Client: The target is a PH domain-containing protein from Lactobacillus mulieris: MRNKLSIENNNLIVEPQGLDKLWSLKNKLVIPLKHIAGATLDNTILFDKKGLRSPGTAALGYYAGSFHLNNEINFYNARKGSDIIVIQLKEEHYNRLILEIDNPRQWIDKLNNI

The starting nanobody, numbered sequentially, is: QVQLVESGGGLVQAGGSLRLSCAASGYISDTYGFGWFRQAPGKEREGVAAMDDSRGTTLYADSVKGRFTISRDKGKNTVYLQMDSLKPEDTATYYCAAFDLESDSDGGFQWGQGTQVTVSS

This is the structural model for those sequences.
């Protein structure tokens, strides 16, 4: 498990695990559910070069932290070859969250039906 | 609380080596992770290397892999960054960081004040 997701008080809580907290410089993110525009499964998004144009390159296909592209800021904590959820946000500092998680289809269903 | 003090920076020619030290004072448990970050003028702070002694894991940025090595001496309570085959693009202020990886609070990233590394061509 690279990221722990939970829902508390109408907020999505995103918690990077272990060294990912240090590498991403985030203990947790707290996102109001009303600021979630949608979620999709995209196991190939890390091969998109647009997600690699921020400072701080990843090691061995792992990407963590804030990445800036075309006036968008996206948060990554995911490894190539894993199950990756993309959460589209509105009214937040981050435009998208790109996260490796357990049970991604369960979370996609939950986040798309709020 | 934990205090971190970096040392070992300086001016070095390209192809040269430096060893940075990060001395930690205060109590550090086995649940802490350690890392080195750097920031060049006009750029964002970026991760360079990180380690978790209890799990035996390390991470390196692609730009430094094979040239830099993070290590720790528990007896001296010190984290090191061995930097070999230095390039001018490695020029930056280098910061040591520590964090209790089992903390459930938002605070607690500990940072040193930084040490300057300048690599001349």
């Amino acid at each position: 498990m690279r990221n722990k997701l939970s829902i508390e008080n109408n907020n999505l809580i995103v918690e990077p695990q272990g060294l990912d907290k240090l590498w991403s410089l985030k203990n947790k993110l707290v996102i109001p559910l009303k600021h979630i525009a949608g979620a999709t499964l995209d196991n190939t998004i890390l091969f998109d070069k647009k997600g690699l144009r921020s400072p701080g390159t990843a090691a061995l296909g792992y990407y963590a932290g804030s990445f800036h592209l075309n006036n968008e800021i996206n948060f990554y904590n995911a490894r190539k070859g894993s199950d990756i959820i993309v959460i589209q946000l509105k009214e937040e500092h981050y435009n998208r969250l790109i996260l490796e998680i357990d049970n991604p289809r369960q979370w996609i269903d939950k986040l798309n039906n709020i | 609380q934990v205090q971190l003090v970096e040392s070992g920076g300086g001016l070095v020619q390209a192809g040269g080596s430096l060893r940075l030290s990060c001395a930690a004072s205060g109590y550090i448990s086995d649940t802490y992770g350690f890392g080195w970050f750097r920031q060049a003028p006009g750029k964002e702070r970026e991760g360079v290397a990180a380690m978790d002694d209890s799990r035996g894991t390390t991470l390196y940025a692609d730009s430094v892999k094979g040239r830099f090595t993070i290590s720790r001496d528990k007896g001296k309570n010190t984290v090191y960054l061995q930097m070999d085959s230095l390039k001018p693009e490695d020029t930056a202020t280098y910061y040591c960081a520590a964090f209790d990886l089992e903390s459930d609070s938002d605070g607690g990233f500990q940072w040193g004040q930084g040490t300057q590394v300048t690599v001349s061509s």

Consultant: Every structure and outcome here is a computed prediction, not a laboratory measurement.

Client: Is F99T/D100S, in CDR3, predicted to be beneficial, detrimental or neutral?

Consultant: Beneficial, by a large margin. F99 lies against target K21 and N27, whereas the smaller T99 meets target L22 and hydrogen-bonds to N27. S100 grazes K21 and N27, where D100 has no lasting contact. A compact polar residue plausibly suits N27's amide, though the mutations share the credit. This becomes the incumbent.

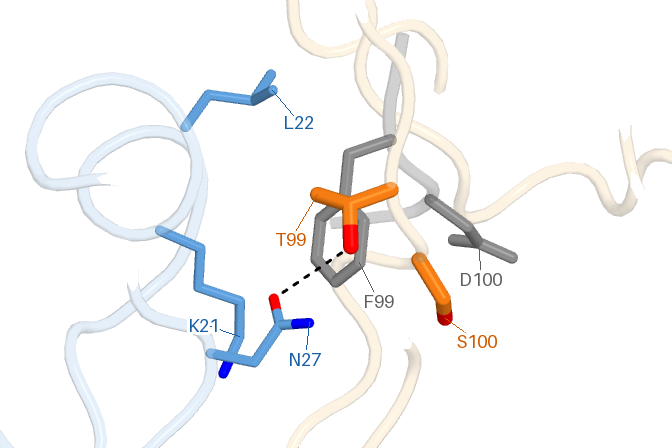
F99T/D100S beside target K21, L22 and N27, with old side chains gray, new ones orange and target residues blue. Each close-up shows one of several predicted models, with close polar atoms joined by dashes; a bond that most other predictions lack is treated as absent in the text.

Client: Does G35P, in CDR1, outperform the incumbent in predicted binding?

Consultant: No, it badly underperforms. G35 only brushes target L22, yet with proline no reliable pose emerges. Proline may distort the backbone here.

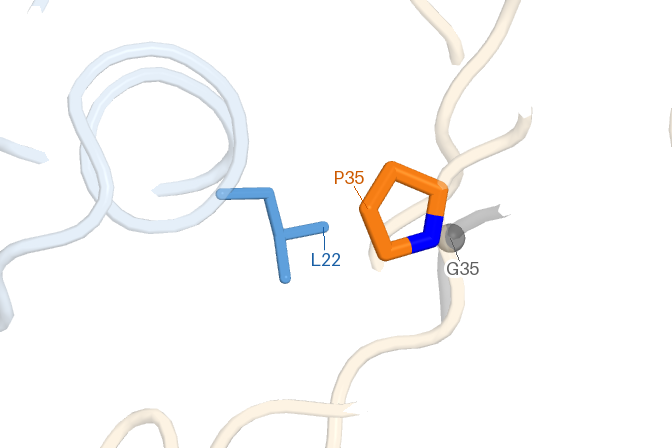
G35P near target L22.

Client: What affinity change is expected for D52N, in CDR2?

Consultant: A decrease. Both side chains rest on target L19, so the contacts do not explain the cost of losing the charge.

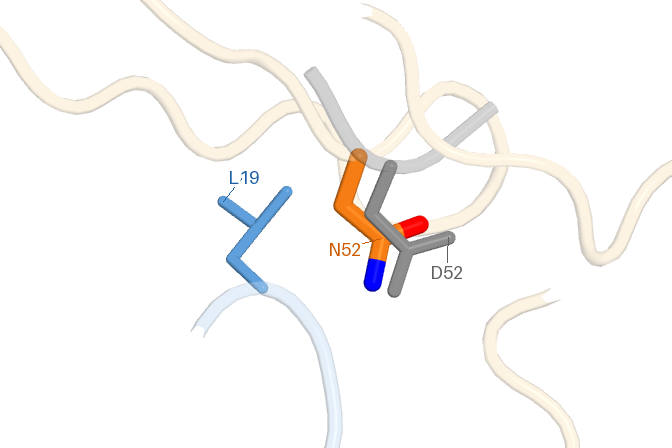
D52N near target L19.

Client: Does T99K/S100D leave modelled binding better or worse?

Consultant: Worse. K99 still hydrogen-bonds to target N27 but loses L22, and D100 again makes no stable contact. Binder F109 also leaves N27. Bonding to N27 is apparently not enough by itself.

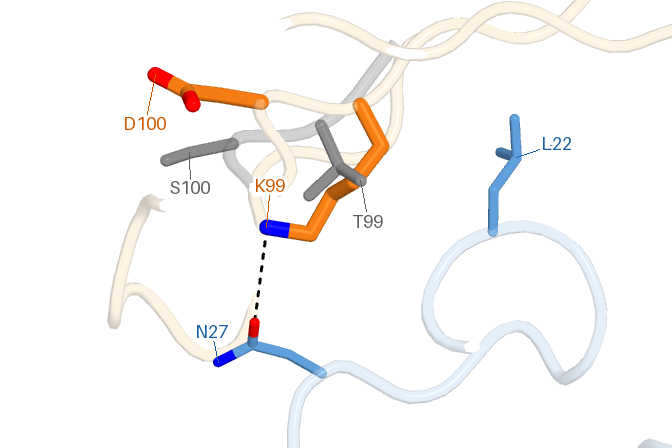
T99K/S100D with target L22 and N27.

Client: True or false: L101E, in CDR3, weakens predicted binding.

Consultant: True, greatly. L101 sits against target G18 and L19, and the glutamate variant has no convincing pose. A charge is probably hard to accommodate on that nonpolar patch.

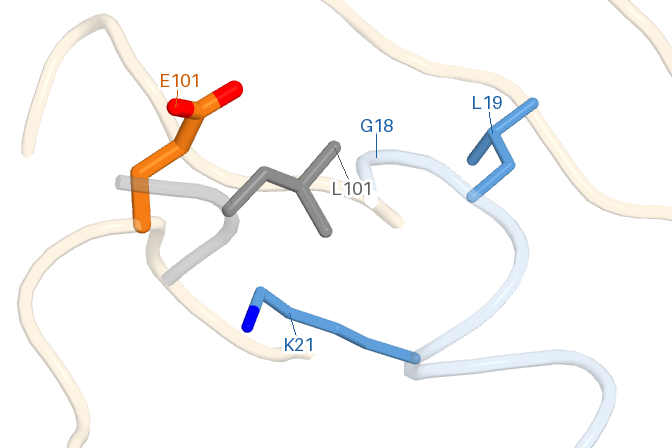
L101E laid onto the earlier design's pose, with target G18, L19 and K21.

Client: Would you predict L59Q, in CDR2, to be affinity-enhancing, affinity-reducing or affinity-neutral?

Consultant: Affinity-enhancing. Q59 keeps leucine's packing against target L19 and W23 and adds a hydrogen bond to W23. Glutamine seems well suited to tryptophan, a mostly greasy residue with a polar NH. Binder A50 also gains contact with L19, and binder D62 a backbone bond with target A58. This is the new incumbent.

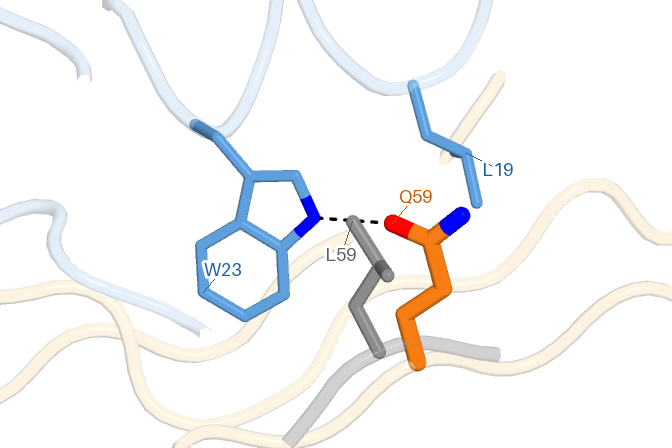
L59Q with target L19 and W23.

Client: Which predicted label fits T57Q/L101F: beneficial, detrimental or neutral?

Consultant: Neutral. In CDR2, Q57 loosens threonine's contact with target L19, while F101 settles onto target G18, L19 and K21, which leucine only skims in this incumbent. Backbone bonds are both gained and lost elsewhere, so the effects may cancel. Neither mutation is kept.

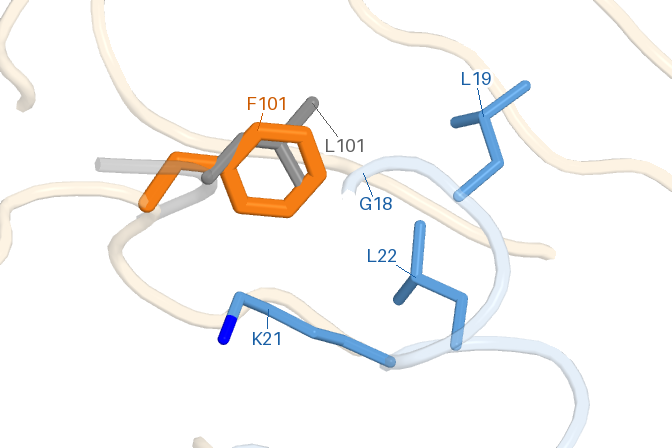
L101F with target G18, L19, K21 and L22.

Client: Is D104S, in CDR3, expected to outperform the incumbent?

Consultant: No, they perform alike. D104 makes a backbone hydrogen bond to target E15, but its charge lies near both E8 and E15. S104 loses the bond and the repulsion together, perhaps an even trade. D104 stays.

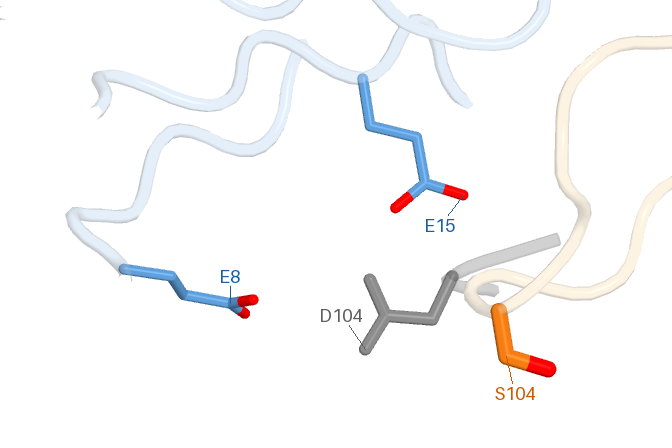
D104S near target E8 and E15.

Client: What is the expected affinity change for L101S/E102I?

Consultant: A large decrease. S101 retains only a faint contact with target K21, losing G18 and L19. I102 gives up glutamate's light contacts with target E15 and K21, and binder D104 loses its bond to E15. Lost hydrophobic bulk at 101 could matter, but either mutation may be responsible.

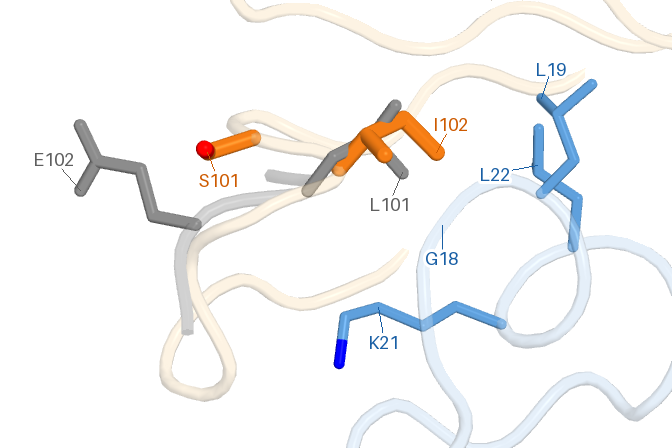
L101S/E102I with target G18, L19, K21 and L22.

Client: Is modelled binding better or worse with T31S, in CDR1?

Consultant: Neither; it looks about equal. Neither threonine nor serine engages the target consistently, so T31 stays.

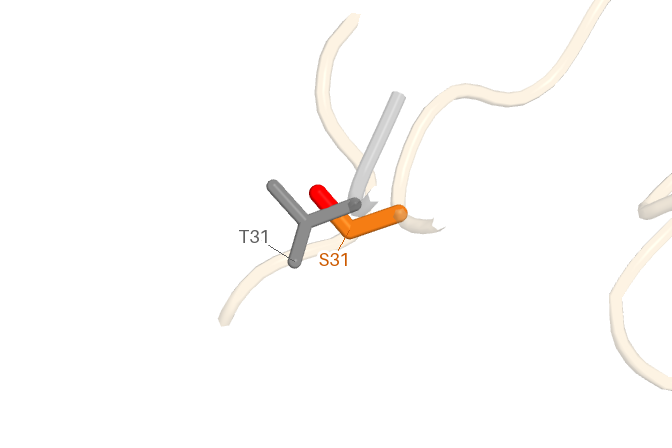
T31S, with no target residue close enough to draw.

Client: True or false: F109P, in CDR3, makes a weaker predicted binder.

Consultant: True. F109 spans target K21, L22, L25, K26 and N27, while proline reaches only the two leucines. The binder's backbone bonds to target A58 and E15 also disappear. Reduced coverage, a constrained backbone or both could account for it.

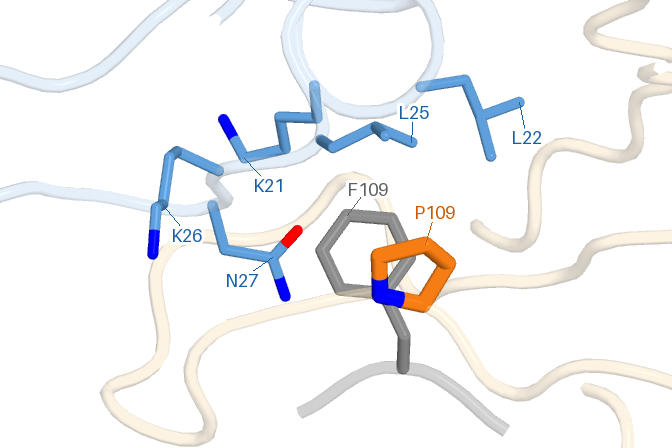
F109P with target K21, L22, L25, K26 and N27.

Client: How do the predictions categorise S105T, in CDR3?

Consultant: Affinity-neutral. S105 grazes target E15, N27 and K28, and T105 only K28. Such marginal contacts seem to count for little, and S105 stays.

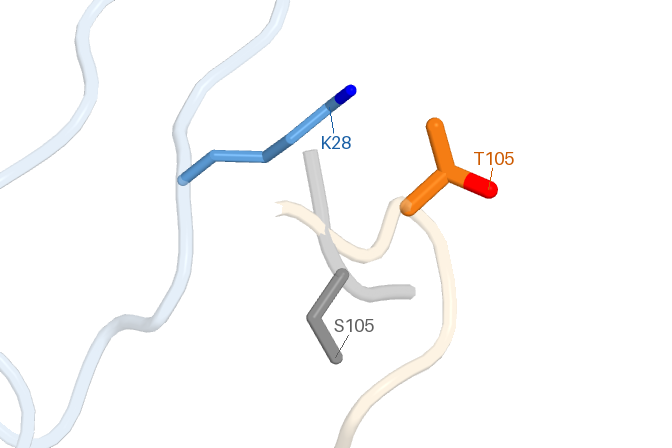
S105T near target K28, with the old binder laid onto the new pose.

Client: Is T99N/S103K computed to be beneficial, detrimental or neutral?

Consultant: Strongly detrimental. N99 keeps the hydrogen bond to target N27 but loses L22. K103 trades serine's hydrogen bond to target E15 for a positive charge near target K4. Binder F109 also slips off K26 and N27. Lost packing and repulsion are both plausible causes.

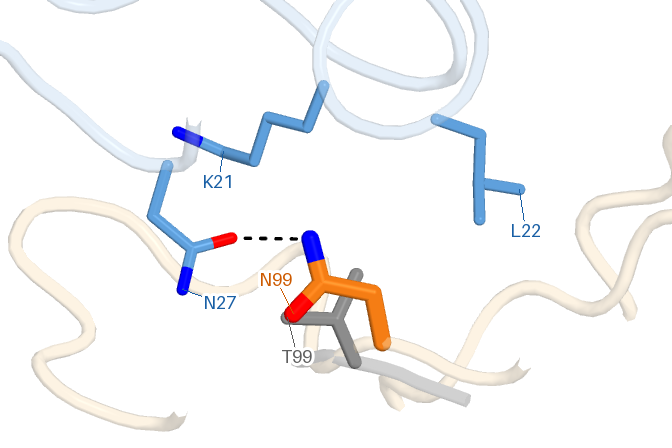
T99N with target K21, L22 and N27.

Client: Does D52N/L101R outperform the incumbent in predicted binding?

Consultant: No, it falls far behind. The contacts of D52 with target L19, and of L101 with G18, L19 and K21, give way to no dependable pose. D52N is unfavorable alone, and arginine may compound that by bringing positive charge near K21.

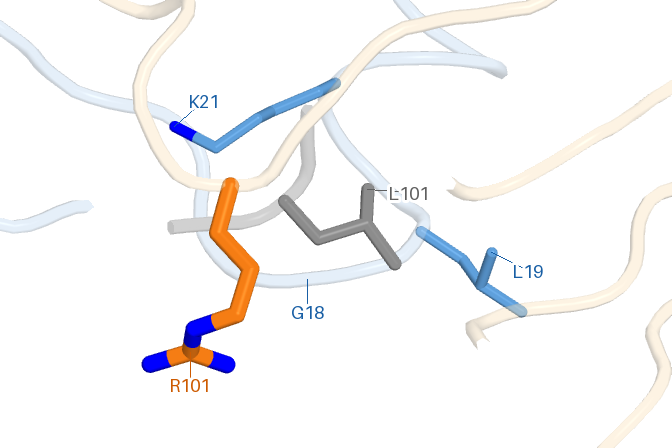
L101R laid onto the earlier design's pose, with target G18, L19 and K21.

Client: What affinity change is expected for S103N/G107T, both in CDR3?

Consultant: An increase. S103 hydrogen-bonds to target E15, whereas N103 rests against E15 and bonds to Q17 and K21. T107 loses glycine's slight contact with target N27, while binder S100 gains a backbone bond there. An amide can both donate and accept hydrogen bonds, making N103 the likelier contributor, though it is not isolated. Both mutations enter the incumbent.

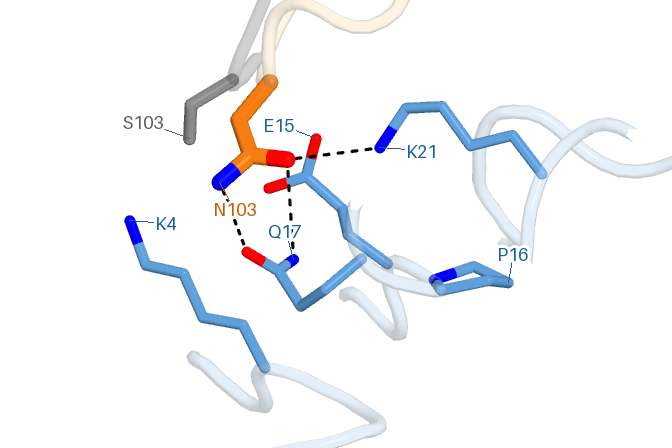
S103N with target K4, E15, P16, Q17 and K21.

Client: Does L101I/F109I leave modelled binding better or worse?

Consultant: Neither, roughly. I101 contacts target G18 instead of K21, and I109 keeps only L25 from phenylalanine's broad footprint. A new salt bridge between binder E46 and target R53 may compensate. The incumbent stands.

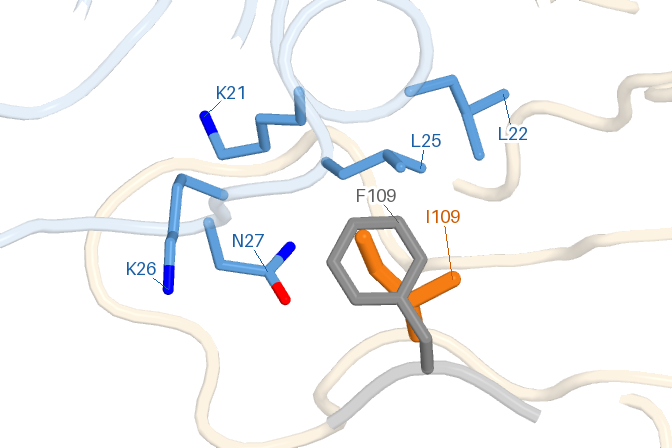
F109I with target K21, L22, L25, K26 and N27.

Client: True or false: A50N/D52L, in CDR2, weakens predicted binding.

Consultant: True, severely. A50 nestles against target L19 and W23, and D52 against L19, but the variant finds no credible pose. A larger polar residue at 50 may crowd that hydrophobic spot, though losing D52 could also be responsible.

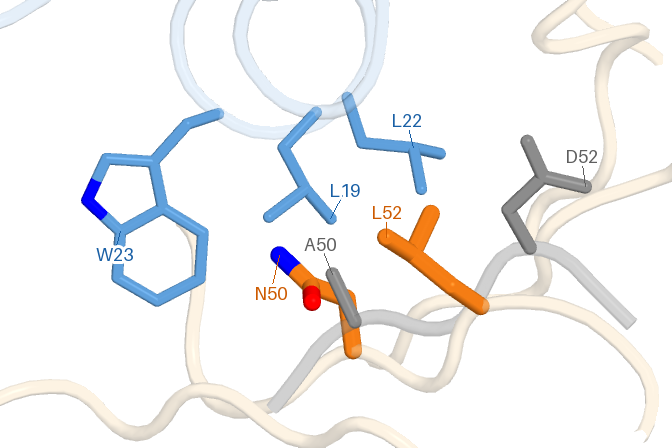
A50N/D52L with target L19, L22 and W23.

Client: How do the predictions categorise L101F/N103S?

Consultant: Affinity-reducing. F101 extends leucine's contact with target K21 to G18, L19 and L22. S103, however, loses the bonds to Q17 and K21 and merely brushes E15 and K28, and binder A50 leaves L19. Since F101 is tolerated alongside T57Q, losing N103 is the likelier cause.

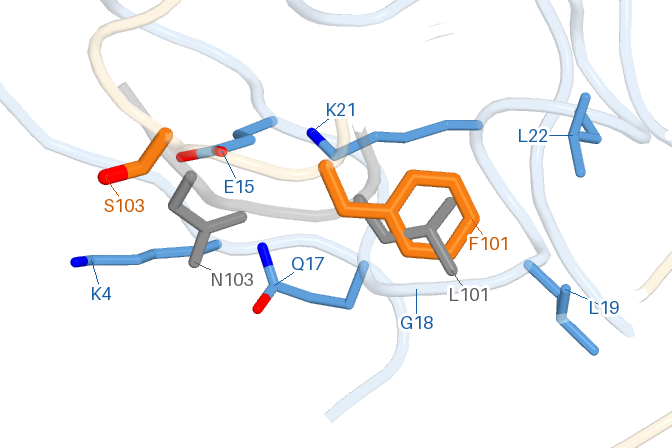
L101F/N103S with target K4, E15, Q17, G18, L19, K21 and L22.

Client: Which design is best overall?

Consultant: The one carrying L59Q/F99T/D100S/S103N/G107T. It is predicted to bind far better than the start, with moderate confidence in its interface.

Its sequence is: QVQLVESGGGLVQAGGSLRLSCAASGYISDTYGFGWFRQAPGKEREGVAAMDDSRGTTQYADSVKGRFTISRDKGKNTVYLQMDSLKPEDTATYYCAATSLENDSDTGFQWGQGTQVTVSS

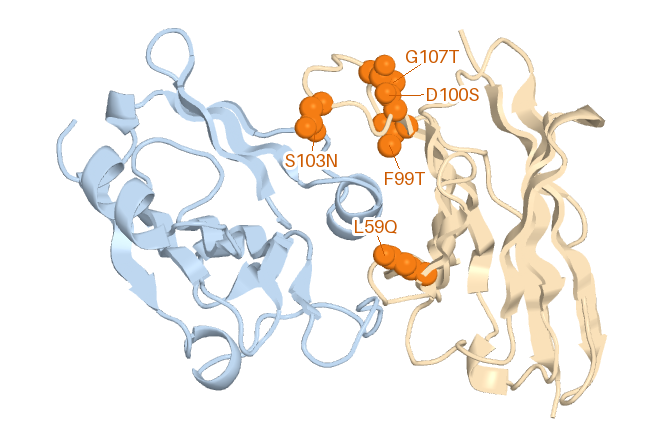
The final complex, target pale blue and binder pale orange, with side chains that differ from the start as orange spheres.

Client: What does this target want from a binder?

Consultant: The predictions favor covering target L19, L22, W23 and L25 with nonpolar surface, here from binder F37, A50, F109 and W111. They also favor a hydrophobic residue at binder 101, although phenylalanine and isoleucine bring no net gain in the pairs tried. Isoleucine at 109 is tolerated in its one pairing.

Around that patch, they favor uncharged polar side chains on the binder: Q59 for target W23, T99 for both L22 and N27, with S100 beside it, and N103 for Q17 and K21. Binder D106 adds a salt bridge to target K28, while positions 31, 104 and 105 tolerate the substitutions tried.

They disfavor proline at binder 35 or 109, replacing D52, and glutamate at 101. With less certainty, because these mutations come in pairs, they also disfavor lysine or asparagine at 99, serine or arginine at 101, lysine at 103 and asparagine at 50.